# Nanobody design review: a DUF5615 protein target

The target is a DUF5615 domain-containing protein from Bryobacterales.

Target sequence: MLTLLDENLPHSLRRLLKGHDVRTAAYQGWAGLTNGALLKAAEDAGFEVIVTADRGIRYQQNRRNSRVALIVLSDNDESVITSNADAILAAMRMAQPGAIVWVDLTE

Starting nanobody (VHH), numbered sequentially along the chain: QVQLVESGGGLVQTGGSLRLSCAASGRTSDIKVSGWFRQAPGKEREFVSSILWAHRVKFYANSVKGRFTISRDNAKNTVYLQMNSLKAEDTAVYYCAAISTFTFLDDLGDGEIYWGQGTQVTVSS

Predicted starting complex, target first:
């Protein structure tokens, strides 16, 4: 899937999320976009999934009735995220278009 | 191969609770993820919750987060879904699912998916 990493996530996820076309917000020139603007840019560019730790983006996805799936991580710590790349891959596999999947990394 | 048997469905009032169980048998050592999907009449099957087998990371659909809790009993090879604060919109057939590892994380994400037979949950006012 064409997948966008929010700017606050480790860029090493690009290599760890094998089998997907993973791009960072910074590489797209979208660093600093707010949740609504980020979601719109991702939709317009054909992204299928956004991975983020910003819980607020779910409200913008619902308001827009977006088909972009959201994978929302409970922790933004680089070591926690990279140690759980398999969990992110599992969430991406389970995500339907427009789904919002919470990944609880704290347990 | 893996066999999955659900139980615990039924009729419950709005605001009530149910606990679903999914017992796995067969080659359960191959399972990496277990969880629940649901399908209401006329709707596509949708993700509800899942749990990683190895390190207990839990996943929730936005519509159930805070109300449903997934858990696992390794001694019984059983995954549970505790459903609290049930609403009419939770009415559906609930399917247990398990994903075996696999193996390659190519573009298709090819882990084999096993499904249970489904259990009906009906929430009435």
């Amino acid at each position: 899937m064409l997948t966008l990493l929010d700017e606050n996530l480790p860029h090493s996820l690009r290599r760890l999320l094998k089998g997907h076309d993973v791009r960072t917000a910074a590489y797209q020139g979208w660093a600093g976009l707010t949740n609504g603007a980020l979601l719109k840019a991702a939709e317009d560019a054909g992204f299928e999934v956004i991975v983020t730790a910003d819980r607020g983006i779910r409200y913008q996805q619902n308001r827009r009735n977006s088909r972009v799936a959201l994978i929302v991580l409970s922790d933004n710590d680089e070591s926690v995220i990279t140690s759980n790349a398999d969990a992110i891959l599992a969430a991406m596999r389970m995500a339907q278009p427009g789904a919002i999947v919470w990944v609880d990394l704290t347990e | 191969q893996v066999q999955l048997v659900e139980s615990g469905g039924g009729l419950v009032q709005t605001g009530g609770s149910l606990r679903l169980s999914c017992a796995a048998s067969g080659r359960t050592s191959d399972i990496k993820v277990s969880g629940w999907f649901r399908q209401a009449p006329g709707k596509e099957r949708e993700f509800v919750s899942s749990i990683l087998w190895a390190h207990r990371v839990k996943f929730y659909a936005n519509s159930v987060k805070g109300r449903f809790t997934i858990s696992r009993d390794n001694a019984k090879n059983t995954v549970y879904l505790q459903m609290n604060s049930l609403k009419a919109e939770d009415t559906a057939v609930y399917y247990c699912a398990a994903i075996s590892t696999f193996t390659f994380l190519d573009d298709l994400g090819d882990g084999e998916i096993y499904w249970g037979q489904g259990t009906q949950v009906t929430v009435s006012s």

All structures and outcomes here are computed predictions, and none has been checked in the laboratory.

## Candidate 1: S34->M + K58->T

Binder S34 in CDR1 has no stable contact. K58 in CDR2 pairs its backbone with target D104, and both packs against and forms a salt bridge with target E107. The candidate is about level with the starting design, which remains the baseline.

M34 makes no lasting contact either, and T58 keeps only the backbone hydrogen bond. The salt bridge therefore seems dispensable.

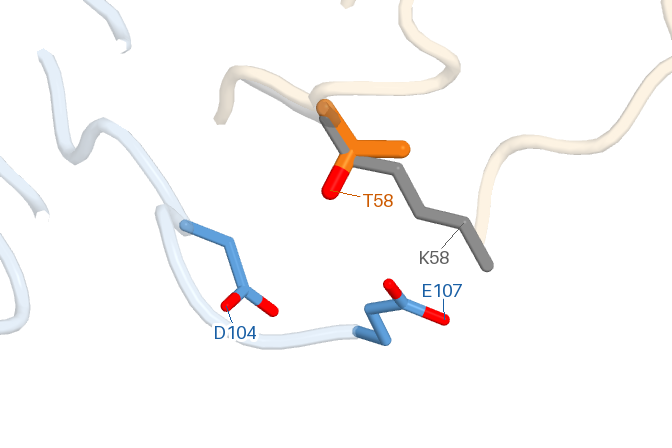
K58->T beside target D104 and E107, with the old side chain gray, the new one orange and target residues blue. Only one of the repeated predictions is pictured each time, with dashes for its possible hydrogen bonds; some don't hold up in repeat predictions, and the text doesn't count them.

## Candidate 2: D110->E

This mutation lengthens an acidic CDR3 residue that has no consistent partner on the target. Predicted stability is essentially unchanged, and the baseline stays.

E110 also finds no partner, so its extra reach probably matters little. Binder V33 gains packing on target M94 and binder F47 a backbone hydrogen bond to target Q96, without evident benefit.

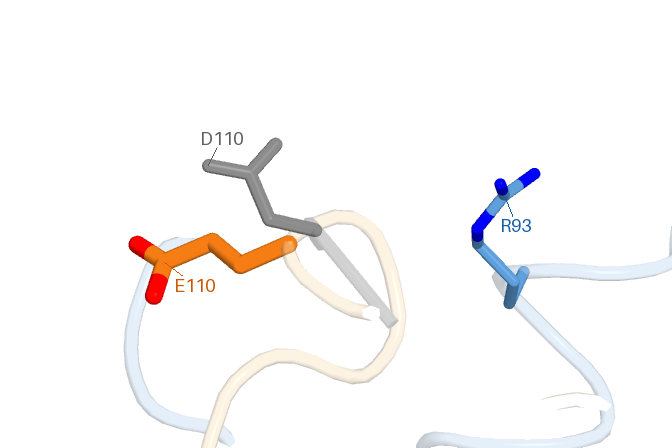
D110->E, shown with target R93.

## Candidate 3: S50->N + G111->R

Binder S50 in CDR2 rests against target M94, while G111 in CDR3 grazes target R93. The pair is inferior by the score and is dropped.

The complex has no reliable pose from which to read contacts. Asparagine may be too large and polar beside the methionine, or the new arginine may repel target R93.

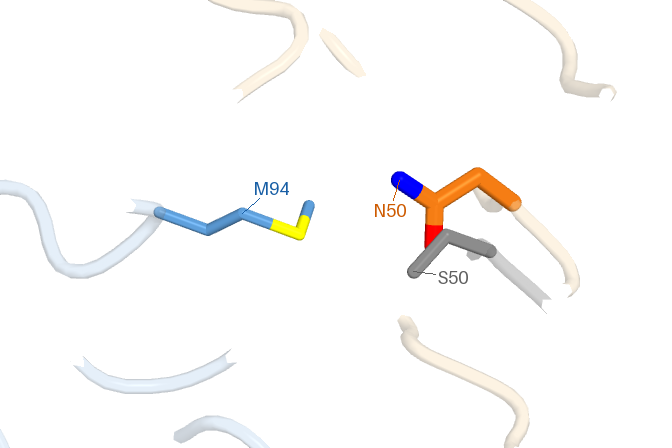
S50->N beside target M94.

## Candidate 4: H55->L + K58->S + D110->E

In CDR2, H55 brushes target N84 and E107, and K58 bonds to target D104 and E107. Binder D110 has no regular contact. The result is a predicted loss, leaving the baseline in place.

Again the binder cannot be placed with confidence. Since D110->E is neutral alone, suspicion falls on the CDR2 mutations, whose effects cannot be separated.

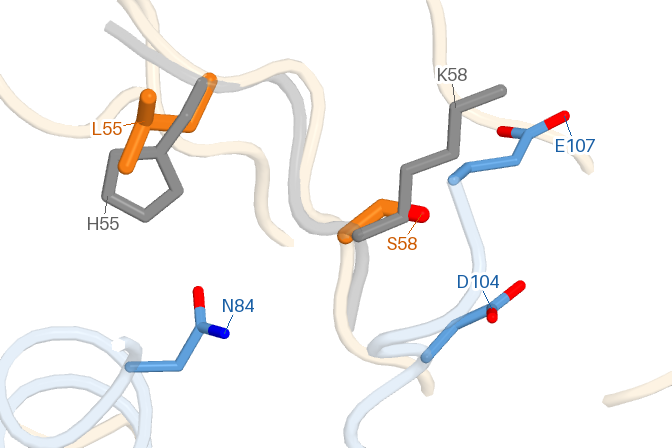
K58->S + H55->L laid onto the baseline pose, with target N84, D104 and E107.

## Candidate 5: F59->M + D107->Y

Binder F59 in CDR2 lies across target helix residues A87, A90, A91 and M94 and strand residues V101 and V103. D107 in CDR3 just reaches target G19. Together the mutations are predicted to stabilize the complex greatly, and both enter the baseline.

M59 packs against target A90, A91, V101 and V103, while Y107 skims target K18 and L89. Binder V33 and F37 now meet target M94, and binder F47 gains a backbone hydrogen bond to target Q96. Flexible methionine may fit between helix and strand better than a rigid ring, though this candidate alone cannot assign the credit.

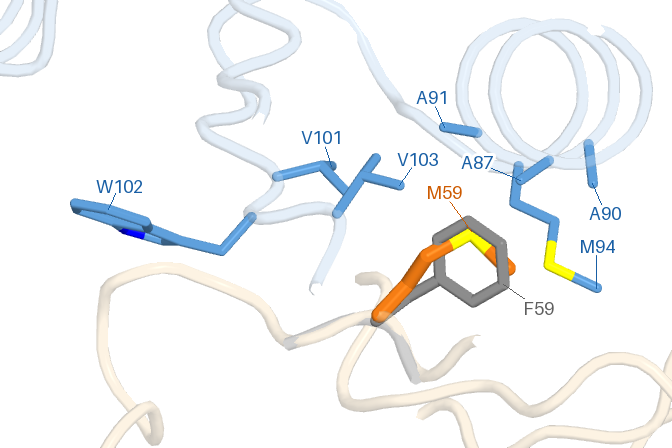
F59->M among target A87, A90, A91, M94, V101 and V103.

## Candidate 6: W53->L + K58->T + G109->S

Binder W53 in CDR2 has no stable contact, K58 pairs with the backbone of target D104, and G109 in CDR3 makes a backbone hydrogen bond to target R93. A large predicted loss follows, and the baseline holds.

The binder adopts a different pose, in which T58 pairs with target W102 and neither L53 nor S109 holds a contact. Because K58->T is tolerated in candidate 1, losing the tryptophan or glycine is the likelier cause, perhaps through altered loop shape.

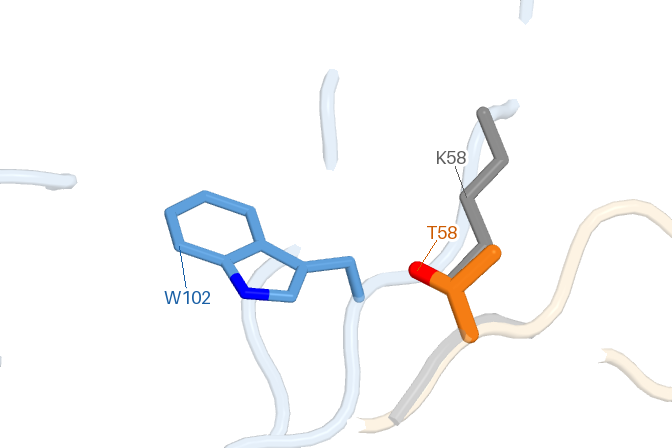
K58->T near target W102, with the old binder laid onto the new pose.

## Candidate 7: L52->Y

Binder L52 in CDR2 sits against target D86 and A87. Tyrosine here is predicted to destabilize the complex and is not kept.

Y52 touches the same residues, but binder H55 loses its hydrogen bond to target D86, and binder V57 leaves target L105. The larger ring plausibly displaces its neighbors in the loop.

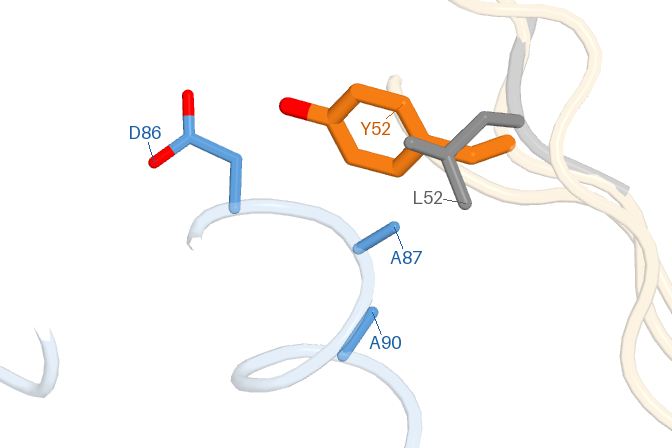
L52->Y beside target D86, A87 and A90.

## Candidate 8: F104->A

The mutation removes a CDR3 ring that makes no sustained contact with the target. This candidate is superior by the score and becomes the baseline.

A104 makes no sustained contact either, and binder V57 loses its packing on target L105. The contacts do not explain the gain; a change in how CDR3 settles is one possibility.

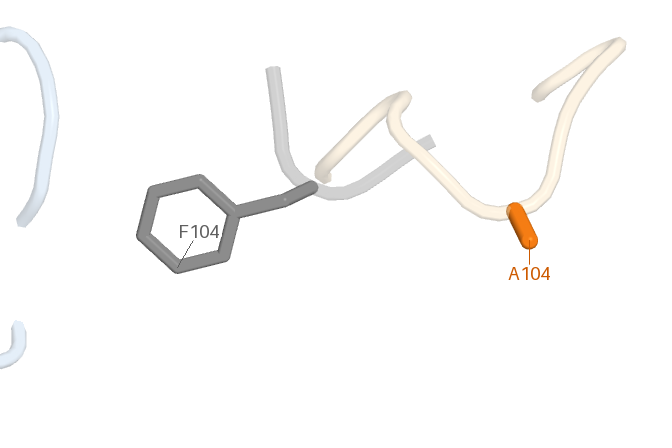
F104->A, with the old binder laid onto the new pose.

## Candidate 9: A54->R + M59->F

In CDR2, A54 has no regular partner, while M59 contacts target A90, A91 and V103. The combination is far inferior by the score and is discarded.

R54 forms a salt bridge with target D86, and F59 meets target A87, A91, V101 and V103. However, binder V33, F37 and L52 lose their packing on target A90, M94 and D86, respectively. The new charge pair apparently cannot offset a poorer fit along the helix.

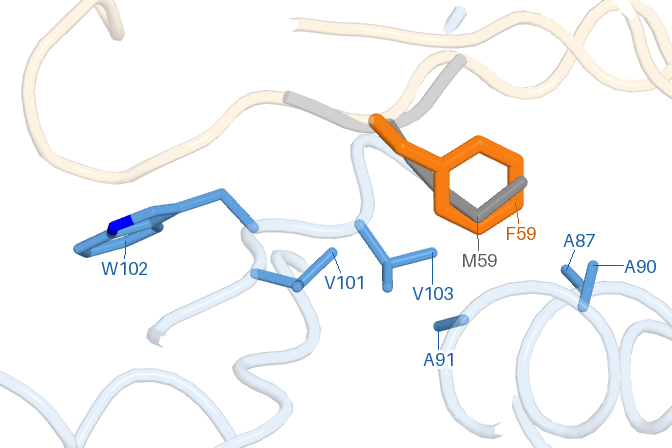
M59->F among target A87, A90, A91, V101 and V103.

## Candidate 10: M59->F + Y107->L + G111->S

Binder M59 sits between the target's helix and strand. In CDR3, Y107 leans on target K18, and G111 makes a backbone hydrogen bond to target R93. The predicted loss is large, so none of the mutations carries forward.

F59 contacts both helix and strand, L107 moves to target G19 and H20, and S111 only grazes target R93. Despite new contacts elsewhere, binder G109 loses its bond to target R93 and binder L52 leaves target D86. Either the ring or the loosened CDR3 could be responsible.

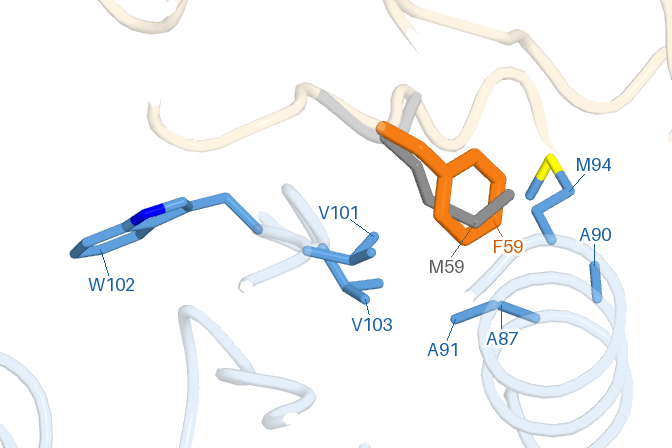
M59->F with target A87, A91, M94, V101 and V103.

## Candidate 11: V57->D + Y107->F

Binder V57 in CDR2 covers target A87, and Y107 rests on target K18. These mutations are predicted to destabilize the complex severely, and the baseline is retained.

No dependable pose emerges. Putting a carboxylate against a nonpolar surface seems costlier than removing tyrosine's hydroxyl, but neither change is tested alone.

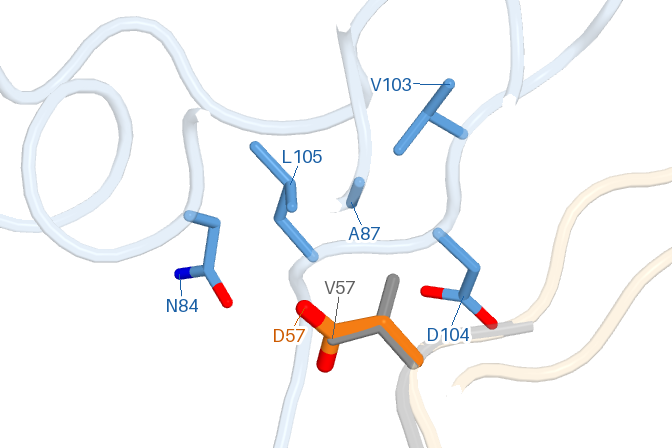
V57->D laid onto the baseline pose, with target N84, A87, V103, D104 and L105.

## Candidate 12: L108->A + G109->P + G111->A

All three CDR3 residues make backbone hydrogen bonds to target R93, and L108 also packs against target D86 and L89. By the score the candidate is far inferior, and it is set aside.

The pose changes, and none of the new residues keeps a stable contact. Glycine permits backbone angles that alanine and especially proline resist, so the loop may no longer curl around the arginine. Losing leucine's packing could add to the cost.

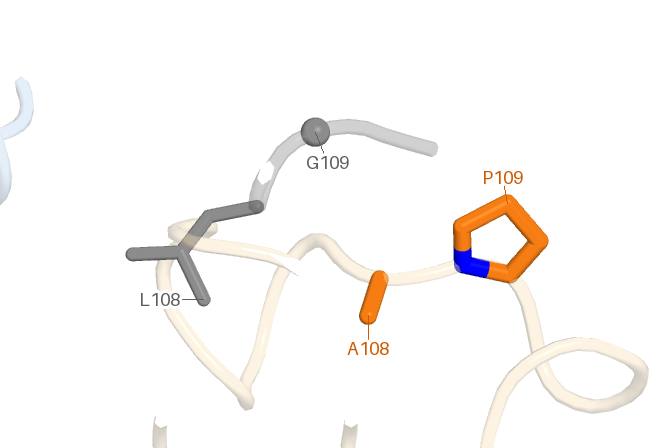
L108->A + G109->P, with the old binder laid onto the new pose.

## Candidate 13: M59->F

Phenylalanine alone replaces binder M59, which contacts target A90, A91 and V103. The outcome is a large predicted loss, and methionine stays.

F59 keeps those partners and adds target A87 and V101. Yet binder V33, L52 and N62 lose packing on target A90, D86 and W102, respectively. The ring seems to win contacts at its neighbors' expense. This isolates position 59 and suggests that methionine supplies much of the gain in candidate 5.

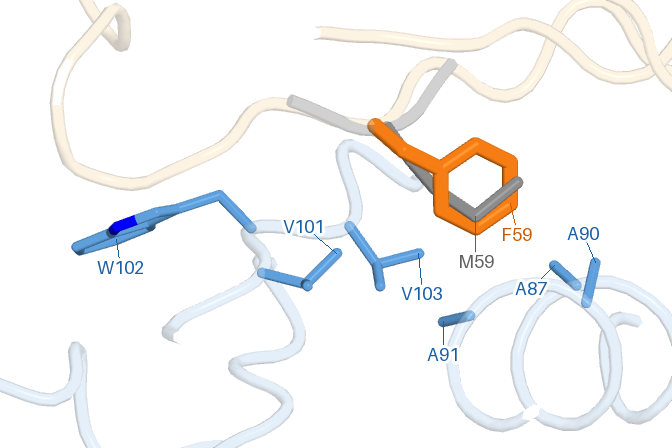
M59->F beside target A87, A90, A91, V101, W102 and V103.

## Candidate 14: M59->F + D110->E

The same exchange at the helix and strand is paired with a longer acid at binder D110, which lightly touches target R93. The pair is predicted to destabilize the complex strongly and is rejected.

F59 packs as in candidate 13, and E110 still only brushes target R93. Binder L52 and H55 lose their hold on target D86. Phenylalanine is probably enough to explain the result.

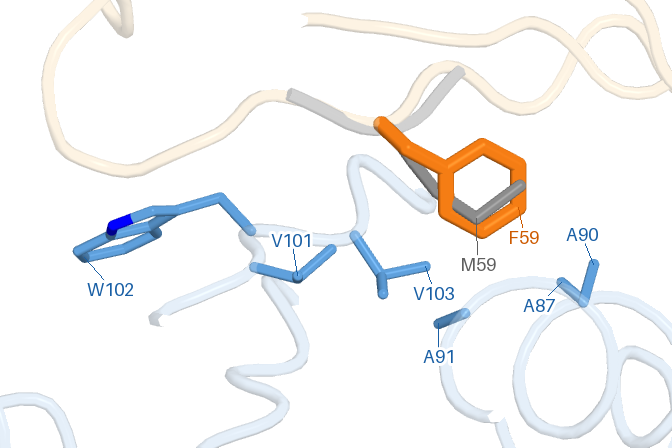
M59->F, shown with target A87, A90, A91, V101 and V103.

## Candidate 15: V33->A + I99->T

Binder V33 in CDR1 packs against target A90 and M94, and I99 in CDR3 against target R93 and M94. The candidate is far inferior to the baseline by the score and is not adopted.

Neither new side chain holds a contact, and the pose shifts. Binder Y107 reaches target M94, but binder F37 leaves it, and binder F47 loses its bond to target Q96. Smaller or more polar residues likely break up the hydrophobic enclosure around the target's methionine.

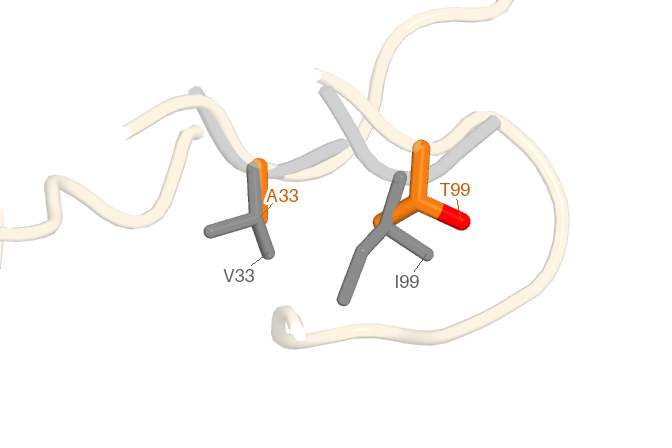
I99->T + V33->A, with the old binder laid onto the new pose.

## Candidate 16: M59->V

A short, branched side chain replaces binder M59 against target A90, A91 and V103. This brings a large predicted loss, so the baseline is unchanged.

V59 touches target V101 and V103 on the strand but misses the helix, and binder S50 loses target M94. With valine apparently too short and phenylalanine too bulky, the site seems to need both reach and flexibility.

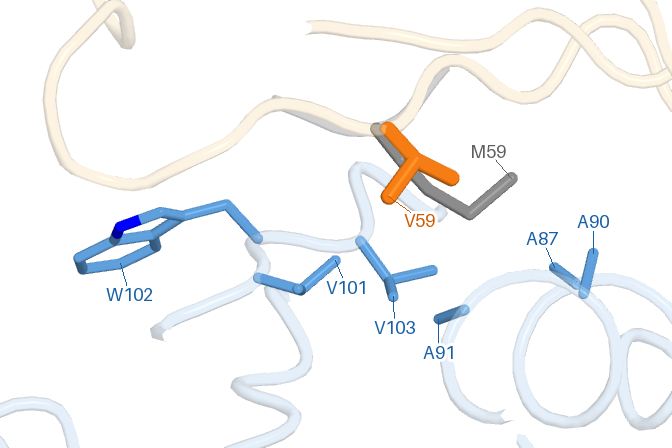
M59->V among target A90, A91, V101 and V103.

## Candidate 17: V33->L + K58->W + G111->D

Binder V33 contacts target A90 and M94, while K58 and G111 make backbone hydrogen bonds to target D104 and R93, respectively. The set is predicted to destabilize the complex greatly and is dropped.

L33 retains only target A90. W58 keeps the backbone bond and adds packing on target D104, but D111 finds no partner despite its charge. Binder F102 gains helix contacts as binder S50, L52 and I99 lose some. Disturbed packing around target R93 and M94 is a plausible cause.

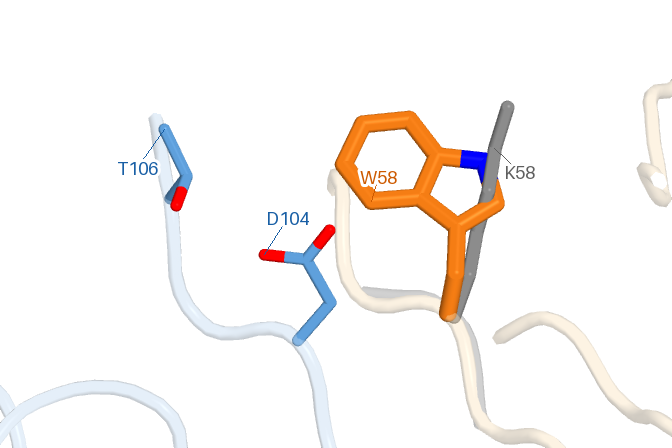
K58->W beside target D104 and T106.

## Candidate 18: K58->N + I113->D

Binder K58 pairs with the backbone of target D104, and I113 in CDR3 lies against target R93. The predicted loss is large, and the baseline stands.

N58 preserves the pairing. Salt bridges form from D113 to target R93 and from binder K65 to target D104, yet binder V33, N62 and I99 each lose packing. The target's arginine may be better served by a nonpolar neighbor than by a countercharge, although N58 could share the blame.

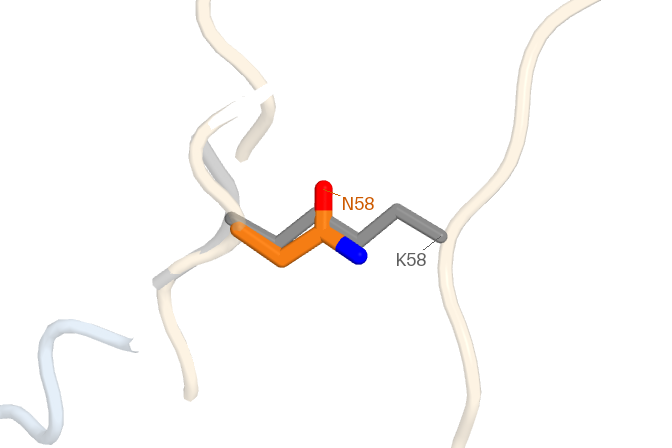
K58->N in close-up.

## Candidate 19: F102->L + L105->R + D110->N

In the binder's CDR3, F102 and L105 have no stable contacts, and D110 grazes target R93. The combination yields a predicted gain and becomes the baseline.

L102 packs against target D86, L89 and A90, R105 just reaches target M1, and N110 has no regular partner. Binder R45 and T101 gain backbone hydrogen bonds to target Q96 and R93, respectively, while binder S50, N62 and G109 each give up a contact. Leucine's fit on the helix is an appealing explanation, but no candidate isolates it.

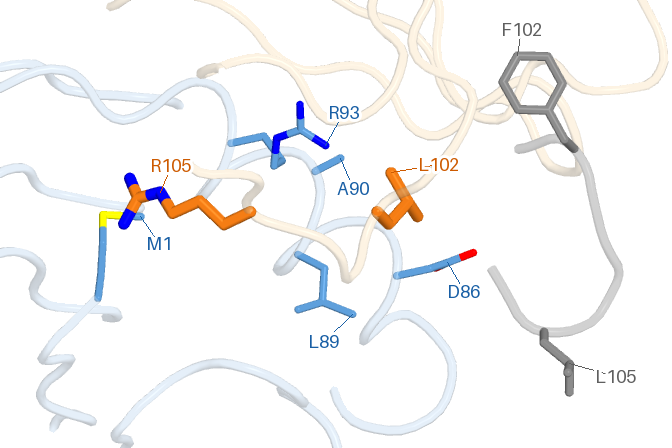
F102->L + L105->R with target M1, D86, L89, A90 and R93, the old binder laid onto the new pose.

## The final design and what the target favors

Candidate 19 is the best overall, carrying F59->M + F102->L + F104->A + L105->R + D107->Y + D110->N. It is far superior to the start by the score, and its interface is predicted with confidence.

Final sequence: QVQLVESGGGLVQTGGSLRLSCAASGRTSDIKVSGWFRQAPGKEREFVSSILWAHRVKMYANSVKGRFTISRDNAKNTVYLQMNSLKAEDTAVYYCAAISTLTARDYLGNGEIYWGQGTQVTVSS

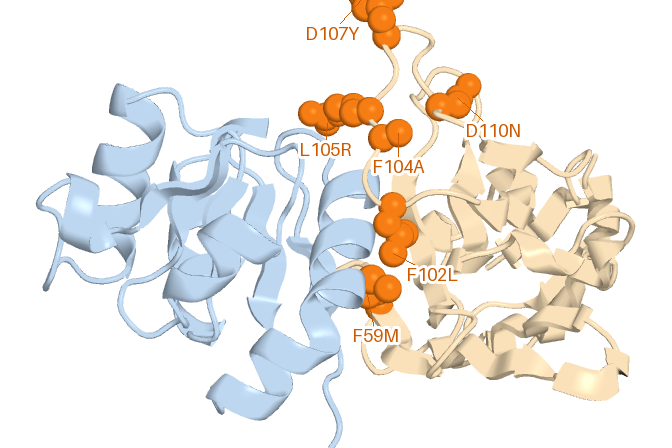
The final complex, with the target pale blue, the binder pale orange and side chains that differ from the start as orange spheres.

The predictions favor a binder that pairs with the target's strand and covers the adjacent helix with closely fitted nonpolar side chains. Binder K58, Y60 and N62 bond backbone to backbone with target D104, W102 and I100. The clearest side-chain preference is methionine at binder position 59, spanning helix and strand; phenylalanine and valine each bring a large predicted loss.

Target M94 is best surrounded by hydrophobic residues, here binder V33, F37, F47 and I99. Further along the helix, medium-sized aliphatic residues at binder positions 52, 57 and 102 cover target D86, A87, L89 and A90, while binder H55 hydrogen-bonds to that aspartate. Target R93 and Q96 are engaged by backbone hydrogen bonds, the first from binder T101 and the second from binder R45 and F47.

The predictions disfavor tyrosine at binder position 52. With less certainty, because the mutations come in groups, they also disfavor acids at 57, 111 and 113, smaller residues at 33 and 99, and replacing the glycines at 109 and 111. Added salt bridges bring no net predicted gain where the surrounding packing is lost, so that packing deserves priority.